The target was a NUDIX hydrolase from Chloroflexota, possibly a single domain of it, with the sequence: MQIQNRKSKIVNRKSNCPYAVRAVLVDGKHILFIHHNCHDPGLFDKWTFPGGRLDPDEIDPLTALHREMREELSVEIEVLSELGVFYSRSGLDYTIFVARPLGPLGPLKSDEIREVAWLTPAEVYEWHLREKLQFGFEMNVVLAYLKQMKQ

The starting design was a 63-residue minibinder: MARRRISSDALREALLYLLRRYDDGDISAEEASSLYEYLQRMDDEDVARLLRILRKIFGDSSD

The site was a largely helical patch of the target. Binder helix 1 lay across the target's Pro121, Ala122, Tyr125 and Leu129, with polar contacts to Lys29, Thr120 and Glu126. Binder helix 2 faced the target's Leu143, Leu146, Lys147 and Met149. All structures and outcomes described here were computed, not measured. Each variant was built on the best design so far, called the reference, and compared with it. Substitutions always refer to the binder.

The first variant combined Leu15→Met, Leu16→Ile, Gly25→Gln and Glu37→Trp. Both helix 1 leucines had rested on the target's Tyr125, and Leu16 also on Ala122. Gly25, in a loop, had grazed the target's Lys29, while Glu37 in helix 2 had formed a salt bridge with Lys147. The set was predicted to impair binding severely and was discarded. No reliable bound arrangement emerged, so the damage could not be traced to one position.

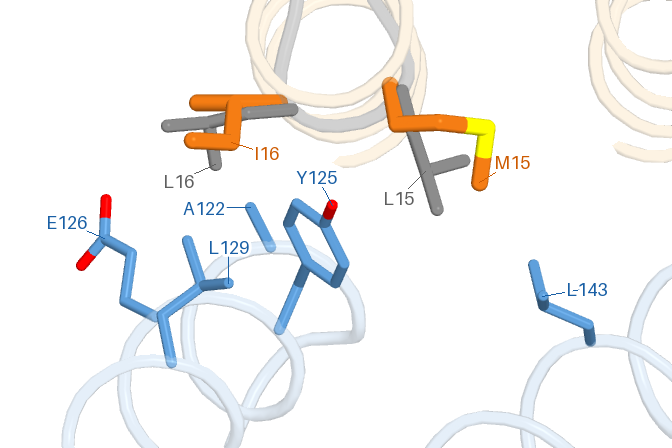
Leu16→Ile and Leu15→Met near the target's Ala122 and Tyr125, with old side chains in gray, new ones in orange and target residues in blue. Each close-up shows one of several predicted models, with close polar atoms joined by dashes; the discussion ignores those that don't recur across predictions.

Next came Arg12→Gln, Ser33→Gly, Tyr36→Phe and Glu37→Lys. Arg12 had lain against the target's Tyr125 and Leu129, Ser33 and Glu37 against Lys147, and Tyr36 against Leu143. This variant was expected to reduce affinity greatly. Gln12 and Phe36 kept their partners, but Gly33 only brushed Lys147, Lys37 made no lasting contact, and binder Ala29 lost the target's Leu146. Helix 2 may have loosened, since glycine destabilizes helices and a lysine at 37 would repel Lys147.

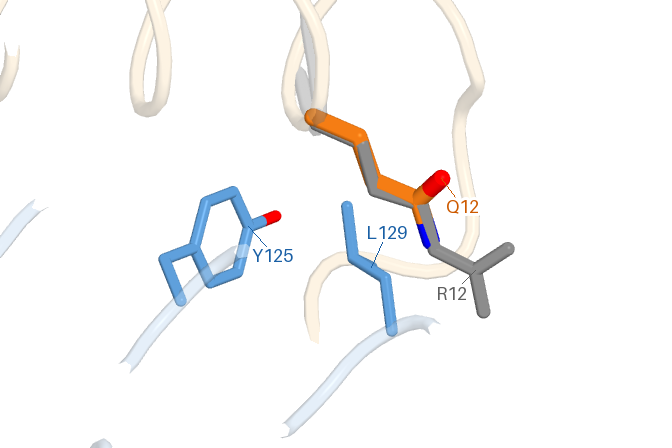
Arg12→Gln beside the target's Tyr125 and Leu129.

Another variant carried Arg12→Gly, Leu19→Ile, Ala29→Lys and Tyr36→Val. Leu19 had sat among the target's Pro121, Ala122, Tyr125 and Met139, and Ala29 against Leu146 and Met149, with Arg12 and Tyr36 placed as before. Binding was predicted to be badly impaired, and the binder found no dependable position. A charged side chain at the greasy spot occupied by Ala29 was one plausible cause among several.

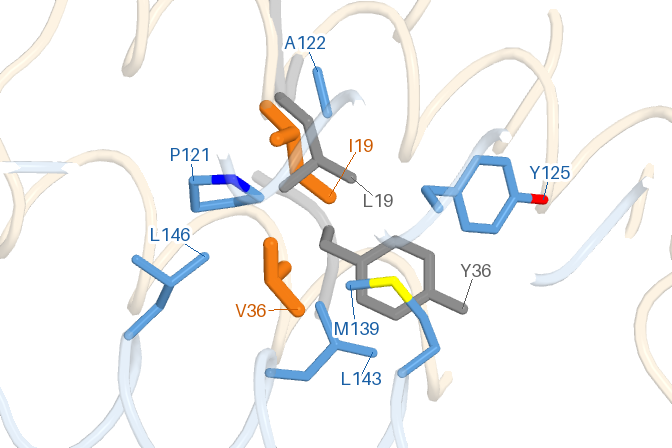
Leu19→Ile and Tyr36→Val with the target's Pro121, Tyr125, Met139 and Leu143.

Glu30→Gln changed a helix 2 residue that had leaned on the target's Lys150. It was predicted to improve binding, and the variant became the reference. Glutamine keeps the shape of glutamate but drops the charge and can donate hydrogen bonds. Here it made only glancing contact with Lys150, so the contacts did not explain the gain.

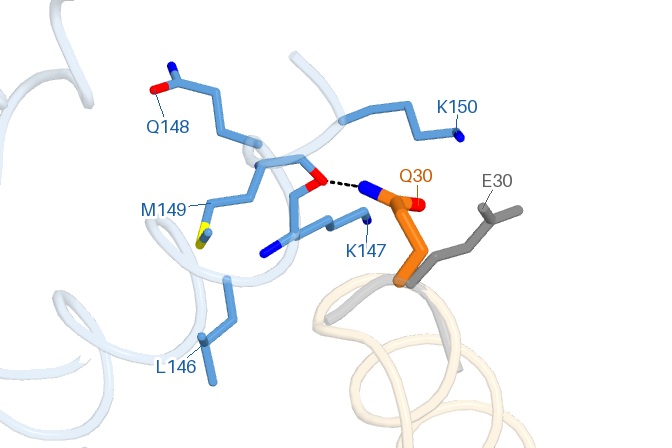
Glu30→Gln near the target's Lys147, Met149 and Lys150.

Leu16→Val, Tyr22→Gln, Asp23→Trp and Glu37→Asp were then made together. Tyr22, in helix 1, had touched the target's Lys29, Pro121 and Leu146 and formed a backbone hydrogen bond with Lys29. Asp23 had nestled against Thr120 and Ala122, hydrogen bonding to the former and to the backbone of the latter. Leu16 had met Tyr125, and Glu37 had paired with Lys147. A large reduction in affinity was expected, and no credible complex formed. Tryptophan could hardly have reproduced the hydrogen bonds of a compact carboxylate, although the other changes may also have mattered.

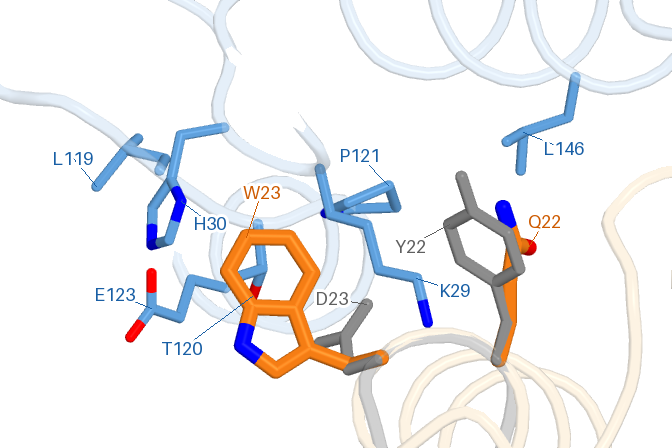
Asp23→Trp and Tyr22→Gln overlaid on the reference's pose, near the target's Lys29, Thr120 and Pro121.

The following variant joined Leu15→Phe, Asp23→Glu, Ala29→Lys and Glu37→Gly, at positions that had contacted the target's Tyr125, Thr120 and Ala122, Leu146 and Met149, and Lys147, respectively. It was predicted to impair binding sharply, with no trustworthy placement. Glutamate preserved the charge of Asp23, but its extra length may have misplaced the hydrogen bonds; that effect could not be separated from the rest.

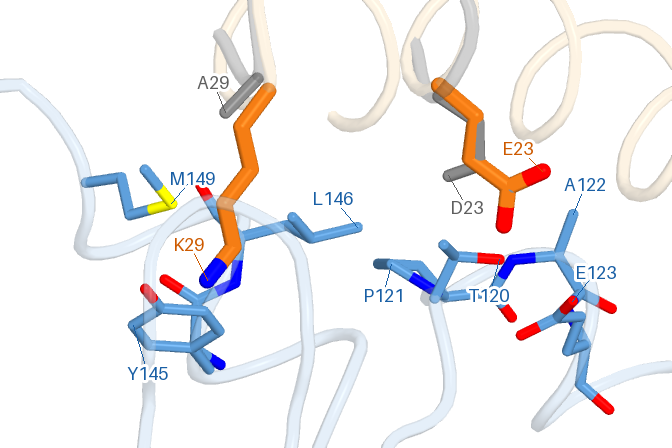
Asp23→Glu and Ala29→Lys overlaid on the reference's pose, near the target's Thr120, Ala122, Leu146 and Met149.

Tyr22→Phe, Gly25→Leu, Ala29→Gln and Gln30→Gly clustered around the turn between helices 1 and 2. The old residues had faced the target's Lys29, Pro121, Leu146, Met149 and Lys150. Affinity was expected to fall steeply, and the binding mode was left uncertain. Glycine permits backbone angles that leucine disfavors, so replacing Gly25 might have distorted the turn.

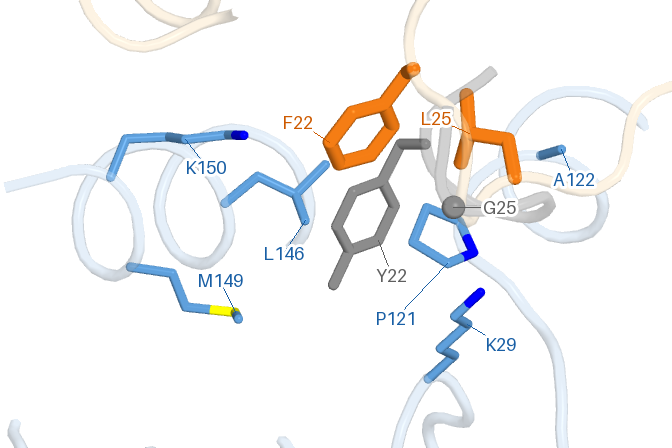
Tyr22→Phe and Gly25→Leu near the target's Lys29, Pro121 and Leu146.

In the next variant, Leu16→Val and Asp23→Ser altered contacts with the target's Tyr125, Thr120 and Ala122, while Ser33→Tyr and Glu37→Leu altered those with Lys147. The combination was predicted to impair binding heavily. Without a convincing complex, no substitution could be judged separately, though serine lacks the reach and charge of aspartate, and valine suits a helix less well than leucine.

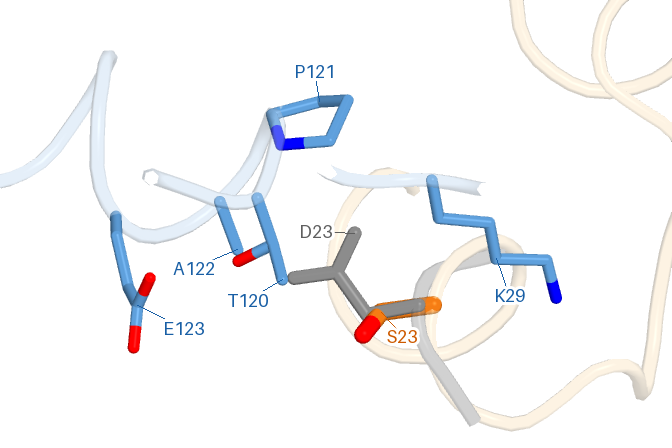
Asp23→Ser overlaid on the reference's pose, beside the target's Thr120 and Ala122.

Tyr36→Ile was examined alone, at the helix 2 position that had covered the target's Leu143. Predicted binding was essentially unchanged, and the reference was retained. Isoleucine still touched Leu143, and binder Glu37 gained packing against Lys147. An aromatic ring was apparently unnecessary for this hydrophobic contact.

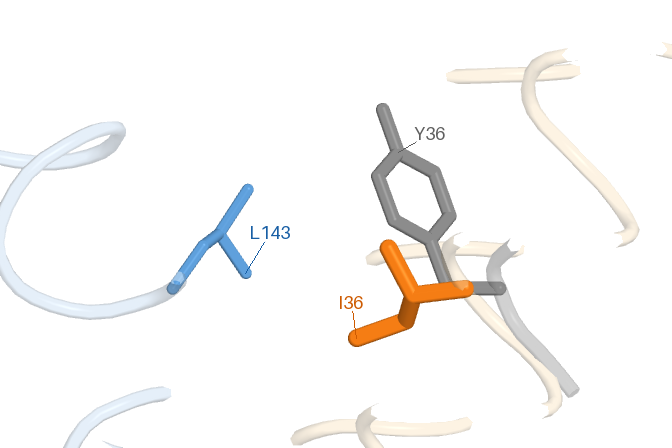
Tyr36→Ile against the target's Leu143.

A further variant brought together Arg12→Asn, Leu15→Thr, Ser33→Tyr and Tyr36→Ile. Arg12 and Leu15 had rested on the target's Tyr125, Ser33 on Lys147, and Tyr36 on Leu143. These substitutions were expected to enhance affinity, and all were carried into the new reference. Asn12 hydrogen bonded to Tyr125 and touched Leu129, while Thr15 and Ile36 kept their predecessors' partners. Tyr33 spanned Leu143 and Lys147, even as the salt bridge from binder Glu37 disappeared. The new hydrogen bond and broader packing probably helped, but credit belonged to the set: Tyr33 had also appeared in a discarded variant, and Ile36 alone had been neutral.

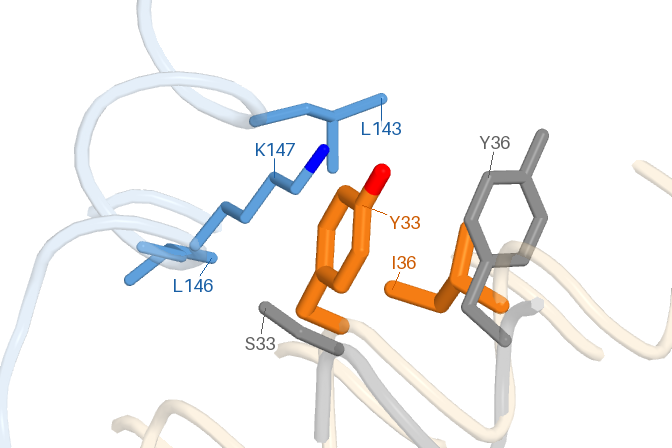
Ser33→Tyr and Tyr36→Ile facing the target's Leu143, Leu146 and Lys147.

Ala2→Thr affected a residue near the binder's N-terminus that had no stable contact with the target. Expected affinity stayed about the same, and the substitution was not kept. Threonine likewise remained clear of the interface.

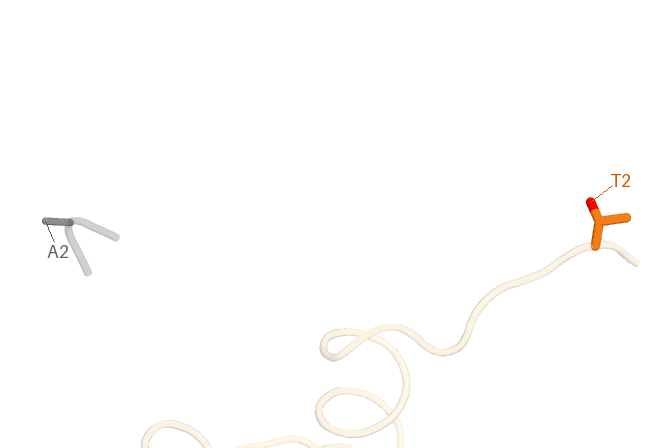
Ala2→Thr, with the old binder overlaid on the new pose and no target residue nearby.

Helix 1 then received Leu11→Glu, Leu16→Glu, Tyr22→Met and Asp23→Asn. Leu11 had skimmed the target's Tyr125, and Leu16 had contacted Ala122, Tyr125 and Glu126. Tyr22 and Asp23 had held the target's Lys29, Pro121, Leu146, Thr120 and Ala122 between them. The variant was predicted to impair binding drastically and yielded no well-defined complex. Glu16 would have placed a negative charge on a nonpolar surface beside the target's Glu126, a likely but unproven contributor.

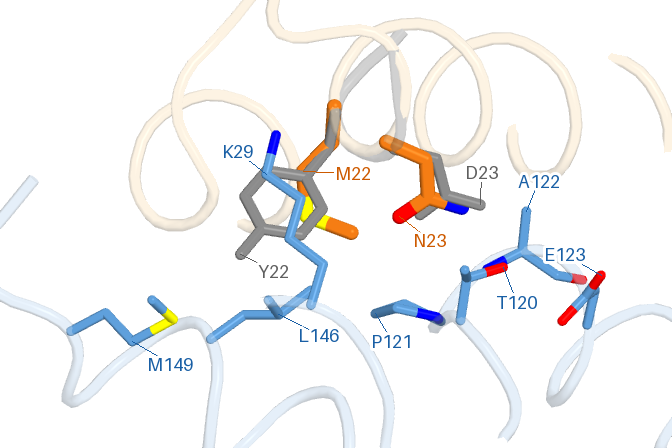
Tyr22→Met and Asp23→Asn overlaid on the reference's pose, near the target's Lys29, Thr120, Pro121 and Ala122.

Tyr33→Lys replaced the ring lying across the target's Leu143 and Lys147. This single substitution was expected to reduce affinity greatly and was rejected. Lysine still touched Lys147 but missed Leu143, and binder Ile36 lost Leu143 as well. The likely reasons were the uncovering of that leucine and the meeting of like charges at Lys147.

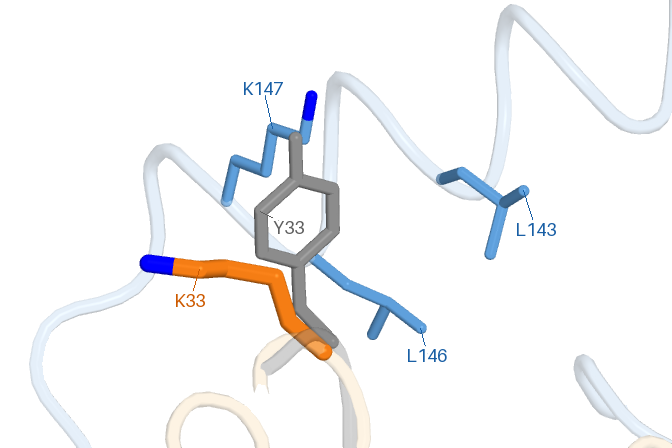
Tyr33→Lys near the target's Leu143, Leu146 and Lys147.

Asp9→Arg reversed a charge in helix 1, at a position without a persistent target partner. It was predicted to leave binding much as it was, so the reference stood. Arginine found no partner either, which probably made the charge unimportant.

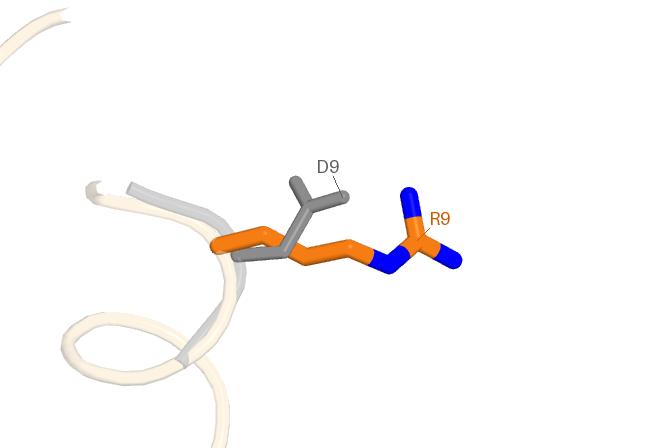
Asp9→Arg, with no target residue close enough to show.

Gln40→Lys lay farther along helix 2, where glutamine had made no regular contact with the target. No appreciable change in affinity was expected, and it was not adopted. Lysine just reached the target's Leu143, apparently too lightly to matter.

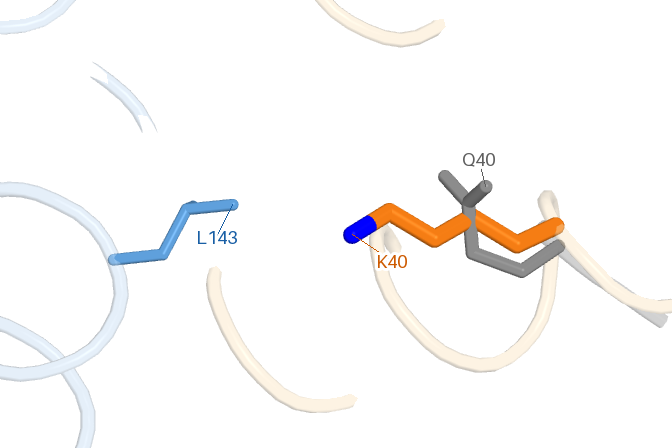
Gln40→Lys near the target's Leu143.

Glu45→Arg reversed a charge in helix 3, at a residue that had not engaged the target. The predicted effect on binding was negligible, and the reference was retained. Arginine also stayed out of contact.

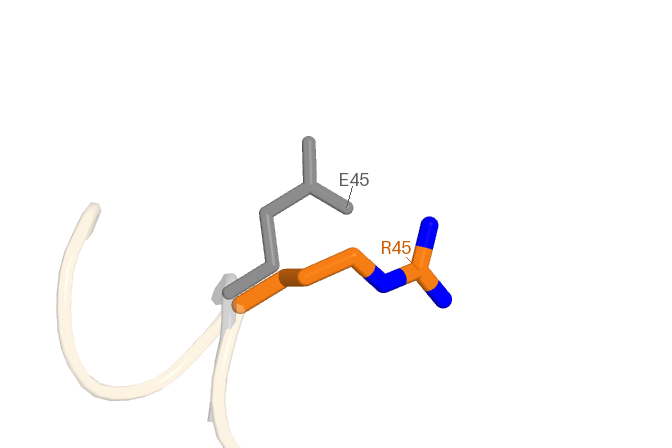
Glu45→Arg, with no target residue in range.

Leu16→Trp, Leu19→Gln, Ser28→Arg and Ala29→Lys were introduced together. The leucines had jointly covered the target's Pro121, Ala122, Tyr125, Glu126 and Met139. Ser28, in the loop, had brushed the target's Gln151, and Ala29 had fitted against Leu146 and Met149. Binding was predicted to be severely impaired, with no reliable docking arrangement. Crowding at 16 and polar groups at the hydrophobic contacts of 19 and 29 could each have contributed.

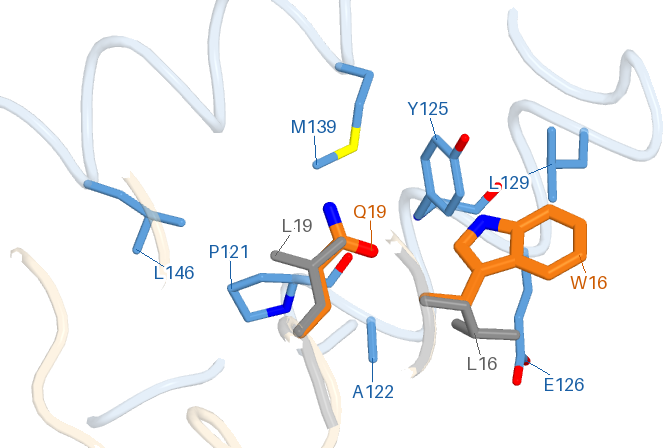
Leu19→Gln and Leu16→Trp overlaid on the reference's pose, near the target's Ala122, Tyr125 and Met139.

Val47→Ile enlarged a helix 3 side chain that had no sustained contact with the target. Affinity was expected to remain similar, and the substitution was not carried forward. Isoleucine made no contact either.

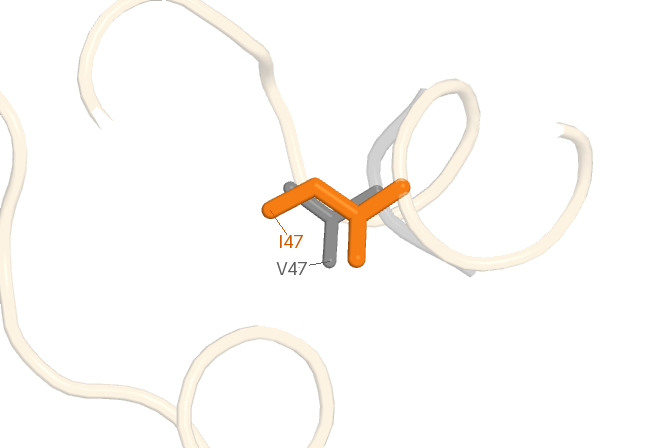
Val47→Ile, with no neighboring target residue.

The best design overall carried Arg12→Asn, Leu15→Thr, Glu30→Gln, Ser33→Tyr and Tyr36→Ile. Its interface was modelled with confidence, and it was predicted to bind far better than the starting design. In this complex, Gln30 hydrogen bonded to the backbone of the target's Lys147 and Met149, suggesting a role for its amide.

Its sequence was: MARRRISSDALNEATLYLLRRYDDGDISAQEAYSLIEYLQRMDDEDVARLLRILRKIFGDSSD

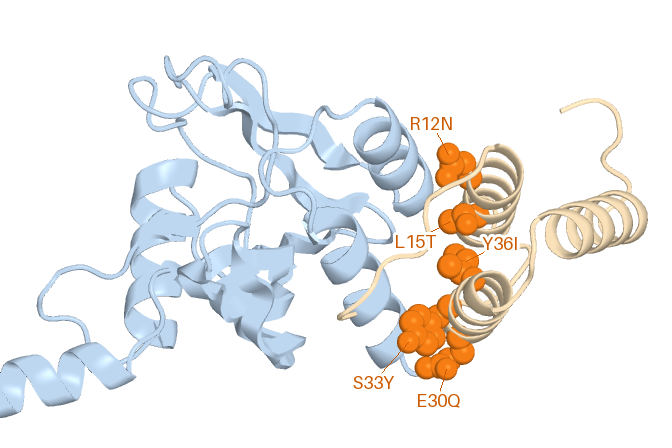
The final complex, with the target in pale blue, the binder in pale orange and side chains that differ from the start as orange spheres.

On helix 1, the predictions favored leucines at 16 and 19 over the target's Ala122 and Tyr125, a tyrosine at 22 between Lys29, Pro121 and Leu146, and a short carboxylate at 23 for Thr120 and the Ala122 backbone. Every variant that altered these positions fared much worse, but each carried several substitutions, so their individual importance remained an inference. Smaller polar residues at 12 and 15 suited the target's Tyr125 as part of a set. Binder Arg20, paired with the target's Glu126, was never varied.

On helix 2, the predictions favored a small residue at 29 against the target's Leu146 and Met149, a neutral amide at 30, an aromatic ring at 33 across Leu143 and Lys147, and a hydrophobic side chain at 36. The salt bridge from binder Glu37 appeared dispensable, and substitutions outside the interface offered nothing. The clearest thing to avoid was lysine at 33; grouped substitutions also argued against long polar side chains at 29 and polar or charged replacements for the leucines at 16 and 19.